The target was UPF0102 protein GX332_06485, from Alcaligenaceae.

Target sequence: MSPETLATQAQKKQLNKKPSRPKNRPKSYRRSSTQQLGSHYETLAAQYLQQHGLDILLRNIRSRFGEIDLIARSHHSLIFIEVRYRKNQQYGGAIYSIHPTKQQRIKRVAEQLLPHLSAYFFGGVQPFCRFDVIAIDEDGLQWIPNAFY

Starting minibinder sequence: VLRSLTVEEKKAAAKAFVLSLAAEANRRRFPGFWLSVEVLKDDGTSTGHTVIVDVDKNAYYYYNDDGDFQRVRQ

Backbone model:
Amino acid sequence: MSPETLATQAQKKQLNKKPSRPKNRPKSYRRSSTQQLGSHYETLAAQYLQQHGLDILLRNIRSRFGEIDLIARSHHSLIFIEVRYRKNQQYGGAIYSIHPTKQQRIKRVAEQLLPHLSAYFFGGVQPFCRFDVIAIDEDGLQWIPNAFY
Amino acid sequence: VLRSLTVEEKKAAAKAFVLSLAAEANRRRFPGFWLSVEVLKDDGTSTGHTVIVDVDKNAYYYYNDDGDFQRVRQ
Repeated sequence: MSPETLATQAQKKQLNKKPSRPKNRPKSYRRSSTQQLGSHYETLAAQYLQQHGLDILLRNIRSRFGEIDLIARSHHSLIFIEVRYRKNQQYGGAIYSIHPTKQQRIKRVAEQLLPHLSAYFFGGVQPFCRFDVIAIDEDGLQWIPNAFY
Repeated sequence: VLRSLTVEEKKAAAKAFVLSLAAEANRRRFPGFWLSVEVLKDDGTSTGHTVIVDVDKNAYYYYNDDGDFQRVRQ
């Protein structure tokens, strides 16, 4: 989808909605204890992926469109990564799926970022895109490539 | 095979990426657009630098390791 098409869609959506203040705009840039815990698991995920040959480009992208934990590249692929931490006692088998609403938010952020990521990290050549999950619990780390489409 | 980017190359690319998004959002009049991006070292840890753009404030902020930041006007 071209930048002109994305902008036109955004303009139409903006015209049809009441003005509201943006959600999730940071009031402080210093991390809380909860953010420090999530930051720790994102760091572990980034280090794991780098050890497996990925080039970690960006972390903790937060915007009016949504959030992406990590962005990486491998050869000609641009990889958007969601990092999940769970205690082992409550959820045993749901690592492979992310709630459909969150999948759509991640995809929308990715679509908006793609022309700019292509320009600055791929020499202006649009990469292949994929969405991965890193799931971390007490027993270890699981990397799920192509976790959703 | 693509080379891994250095920390300095990642910082420059992240800054340029964020500014290009802000310029496009400003041109297309997206009220409430903001973006923050954390810059990483080669080992996946934070450099302590965060780049923040806020279109409503016409502002670019640069956040350092000490938790301080300065507004940078384009």

Every structure and outcome here was computed by a prediction model, with nothing measured in an experiment.

## Design 1: L5F+D42N

In the starting binder, L5 made a backbone hydrogen bond to target D55, and D42 grazed target Q50. With L5F+D42N, predicted binding was essentially unchanged, so the start remained the parent. F5 met target L57, R73 and F121, but the binder shifted and its helix lost contacts, perhaps cancelling that gain.

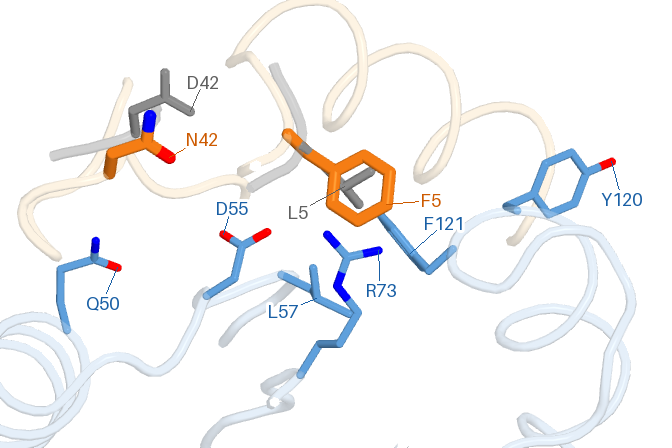
L5F+D42N near target Q50, D55 and F121, with old side chains gray, new ones orange and target residues blue. In every panel, a dashed line is a polar contact in that particular model; the text follows the consensus of the predictions, so the two can differ.

## Design 2: L21V

L21V shortened a binder helix residue resting against target L113 and H116. Predicted binding was stronger, and this became the parent. Valine kept both contacts, and its smaller size may have let neighbouring S20 settle against target H116.

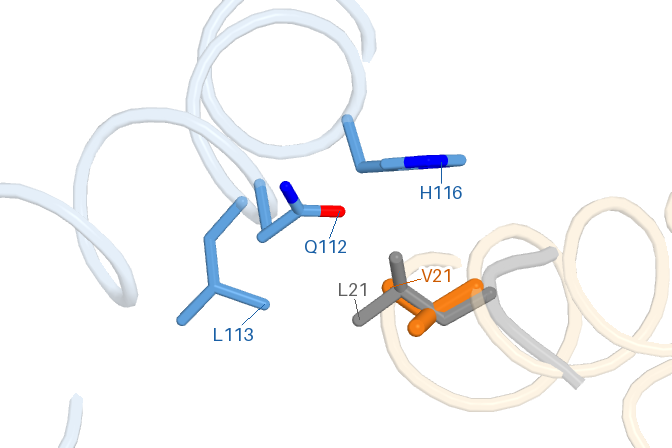
L21V beside target L113 and H116.

## Design 3: A16Q+S36F

Binder A16 lay against target Y120, while S36, in the first strand, paired backbones with target R62. A16Q+S36F left predicted binding about level, and the parent stayed. F36 preserved the pairing and added side-chain contact with target N60 and R62, possibly offset by a lost salt bridge between binder E38 and target R31.

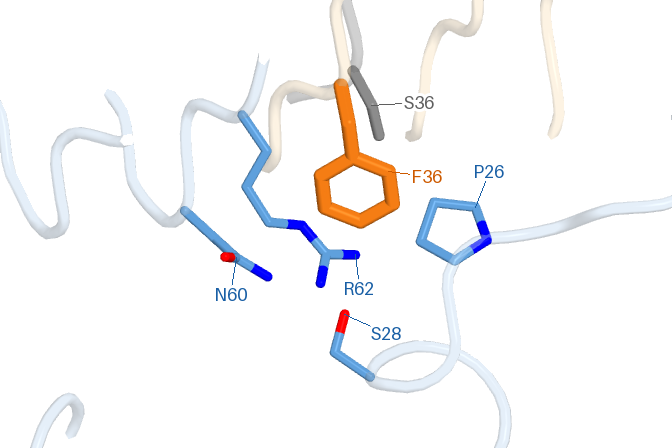
S36F near target N60 and R62.

## Design 4: L2K+Y63L

Next came L2K+Y63L, at binder positions touching target R73 and Y29, respectively. The pair was predicted to diminish binding and was dropped. L63 still reached Y29, but K2 hardly met R73. Lysine may sit poorly beside arginine, though neither replacement was tested alone.

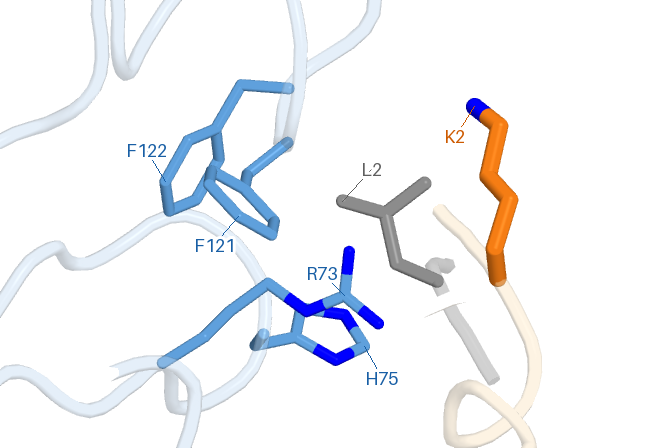
L2K near target R73 and H75.

## Design 5: S4P+L5M

S4P+L5M altered the binder's opening loop. S4 brushed target D55, while L5 bonded to it through the backbone and, in this parent, touched target R73 and F121. Predicted binding was much stronger, and both replacements were carried forward. M5 kept leucine's contacts as the binder shifted, bringing its F17 against target F121. Proline may have stiffened the loop, or methionine fitted better; their contributions could not be separated.

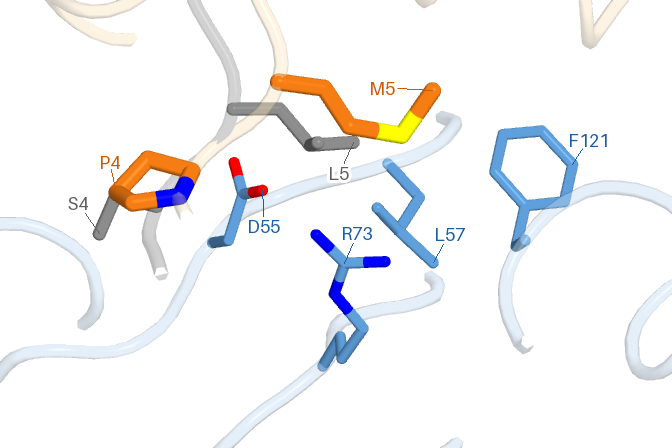
S4P+L5M beside target D55, R73 and F121.

## Design 6: K10L+F30E

In the binder's helix, K10 formed a salt bridge with target D55 and a hydrogen bond to the target I56 backbone; loop residue F30 had no consistent partner. K10L+F30E made predicted binding much weaker. L10 touched target L57, and E30 skimmed target Q112. Losing lysine's polar bonds plausibly hurt, although F30E may have contributed.

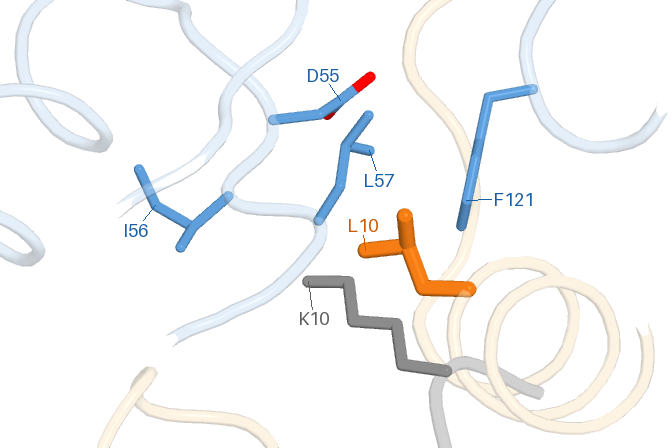
K10L near target D55, I56 and L57.

## Design 7: L2Y

Binder L2, which leaned on target R73, became tyrosine. Predicted binding hardly moved, so leucine stayed. Y2 additionally reached target H75, H76 and F122 and formed hydrogen bonds, yet these extra contacts brought no evident benefit.

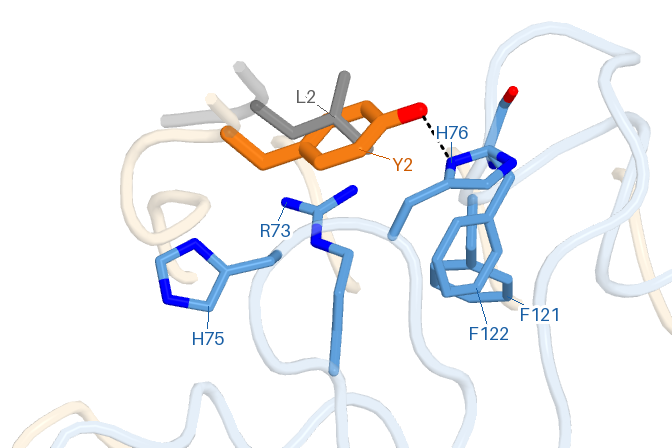
L2Y among target R73, H75, H76 and F122.

## Design 8: R3W+E24N

The backbone of binder R3 hydrogen-bonded to target R73, and helix residue E24 to target H116. R3W+E24N was predicted to diminish binding sharply. Both bonds vanished, although N24 still touched H116, and binder M5 and K10 lost their bonds to target D55. Asparagine may have been too short, or tryptophan may have displaced the loop.

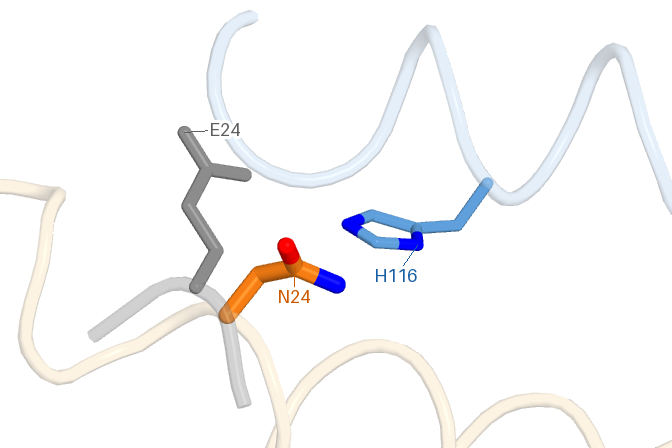
E24N beside target H116.

## Design 9: Y63E

In the parent, Y63 on the third strand rested against target R21. With Y63E, predicted binding was weaker, and the parent was retained. The binder shifted and glutamate found no lasting partner, suggesting that an aromatic contact had been surrendered for an unpaired charge.

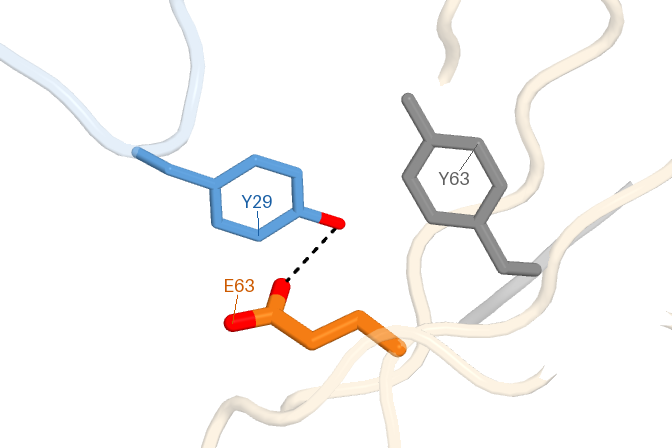
Y63E with target Y29.

## Design 10: P31K+Y63E

P31K+Y63E combined that replacement, at the tyrosine touching target R21, with one at a binder loop proline lacking stable contacts. Together they were predicted to boost binding, giving a new parent. K31 only grazed target R64, but E63 now formed salt bridges with target R21 and R25 and a hydrogen bond to Y29. Since Y63E alone had hurt, P31K made the difference, perhaps by freeing the loop so that glutamate could reach the arginines.

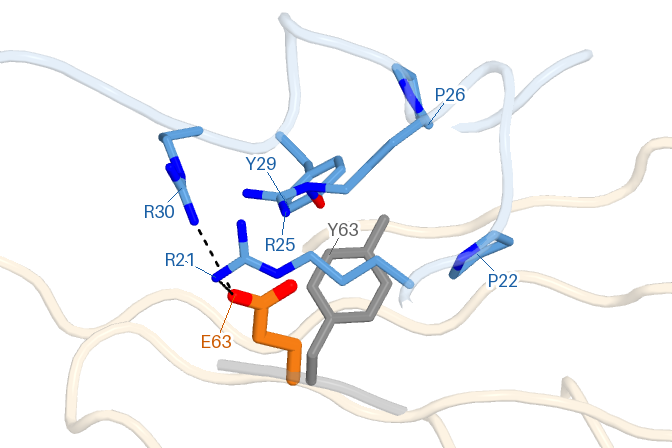
Y63E among target R21, R25 and Y29.

## Design 11: G32Y+L35D

Binder G32 lightly touched target R64, and L35 skirted target I61, R62, S63 and L113. After G32Y+L35D, predicted binding was far weaker. Y32 met target S63 and R64, but binder W34 lost its backbone pairing with R64. Either a charge near hydrophobic residues or the loss of glycine's flexibility could have disturbed the strand.

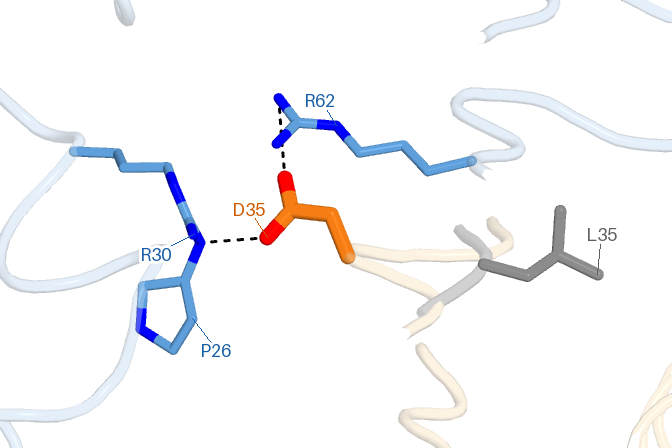
L35D with target P26, R30 and R62.

## Design 12: A14L+E38Q

A14L+E38Q replaced a binder alanine close to target L58 and F121, and a strand glutamate salt-bridged to target R31 and R59. Much weaker predicted binding followed. L14 remained marginal, while Q38 kept its backbone pairing with R59 but lost both bridges. The missing charge was the likelier cause, though it was not isolated.

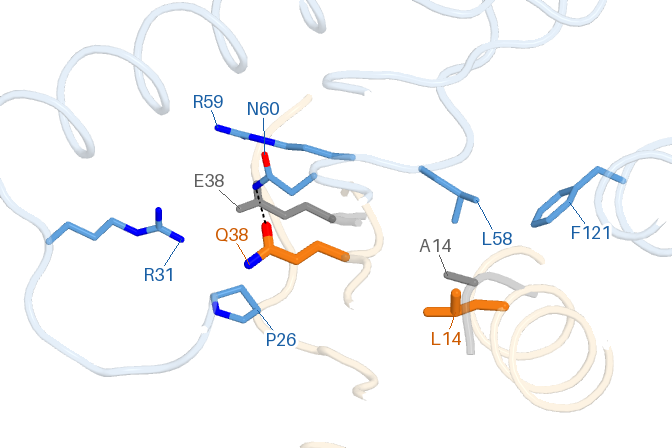
A14L+E38Q with target R31, L58, R59 and F121.

## Design 13: W34K

On the binder's first strand, W34 contacted target P26, R62, S63 and R64, pairing backbones with the last. W34K alone was predicted to diminish binding greatly. Lysine made only glancing contacts, and binder I52 lost its hold on target P22, R25 and P26. A flexible positive chain was probably a poor substitute for a broad ring among arginines.

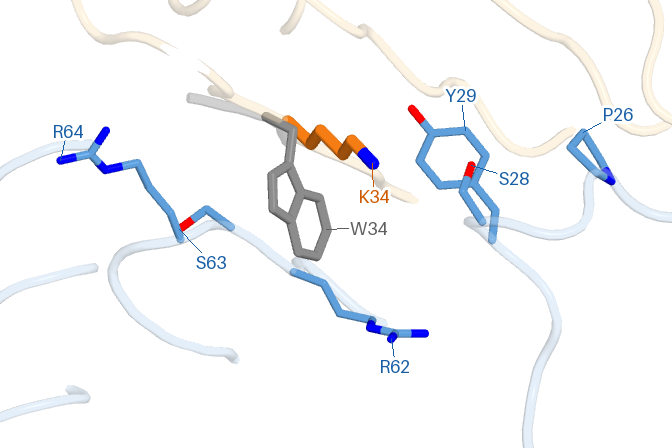
W34K near target P26, R62 and R64.

## Design 14: M5S+F69S

Binder M5 nestled against target R73 and F121, and F69, on the fourth strand, covered target P19, S20 and R21. Predicted binding was much weaker for M5S+F69S. S5 hydrogen-bonded to target D55, but neither serine kept the packing. Lost nonpolar surface at either site could explain the drop.

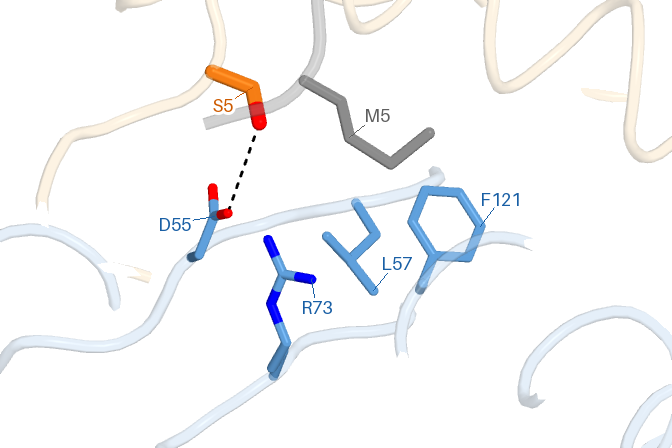
M5S near target D55, R73 and F121.

## Design 15: V1L+A16Y

The binder's V1 just reached target H75, and A16 faced target Y120. V1L+A16Y gave far weaker predicted binding. L1 had no regular partner, Y16 still met Y120, and binder E63 lost its bridge to target R21. The local contacts did not explain so large an effect.

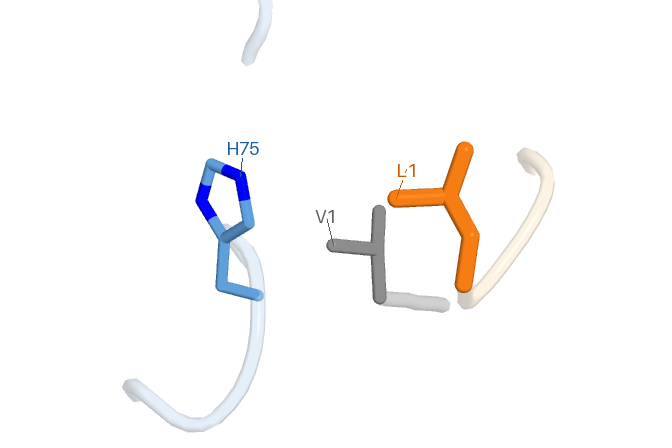
V1L with target H75.

## Design 16: A16K+F17A

Beside binder A16 and its contact with target Y120, F17 sat among target L58, L113, H116, L117, Y120 and F121. A16K+F17A was predicted to diminish binding severely. K16 retained Y120, but A17 reached only H116 and Y120. Emptying this hydrophobic pocket probably mattered most, though lysine's share was unknown.

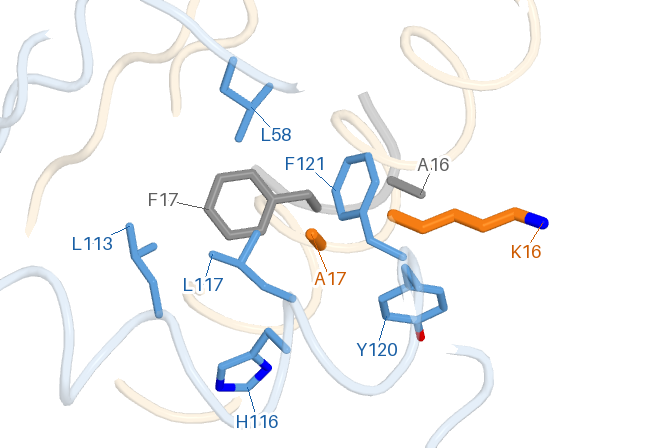
A16K+F17A among target L58, L113, L117, Y120 and F121.

## Design 17: F30P

In this parent, loop residue F30 lay against target F65. F30P left predicted binding much weaker. Proline lost that contact, the binder moved, and its W34 no longer paired with target R64. Both the missing aromatic ring and a constrained backbone may have contributed.

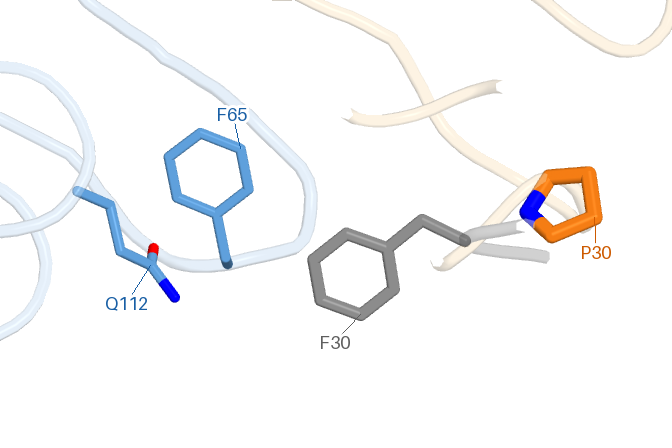
F30P with target F65 and Q112.

## What the predictions favored

The best was design 10, carrying S4P+L5M+L21V+P31K+Y63E. Its interface was confidently modelled, and its predicted binding was much stronger than the start's.

Final sequence: VLRPMTVEEKKAAAKAFVLSVAAEANRRRFKGFWLSVEVLKDDGTSTGHTVIVDVDKNAYYYENDDGDFQRVRQ

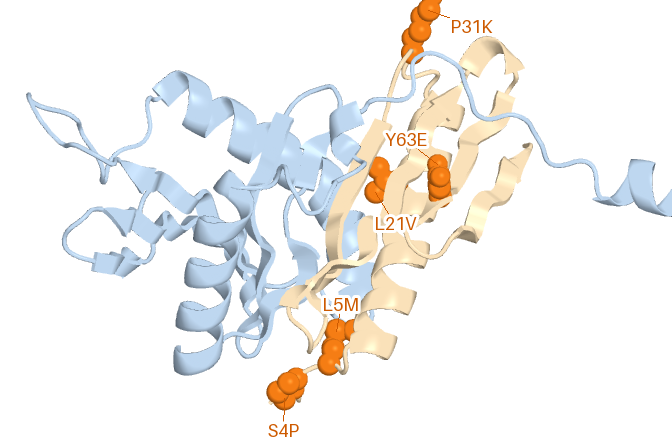
The final complex, with the target pale blue, the binder pale orange and side chains differing from the start as orange spheres.

The predictions favored a binder helix with an aromatic F17 in the target's hydrophobic pocket, a compact V21, a positive K10 facing target D55, and E24 bonding to target H116. Alongside it, a strand paired with the target's backbone, presenting a large aromatic W34 and an acidic E38 for target R31 and R59. Binder P4 with M5 suited the opening loop, F30 and F69 supplied aromatic contacts, and E63 was favored only in company with K31.

The clearest things to avoid were lysine at binder position 34 and proline at 30. Paired replacements also argued, less directly, against shrinking the hydrophobic residues at 5, 17 and 69, neutralizing 10, 24 or 38, and putting a charge at 35.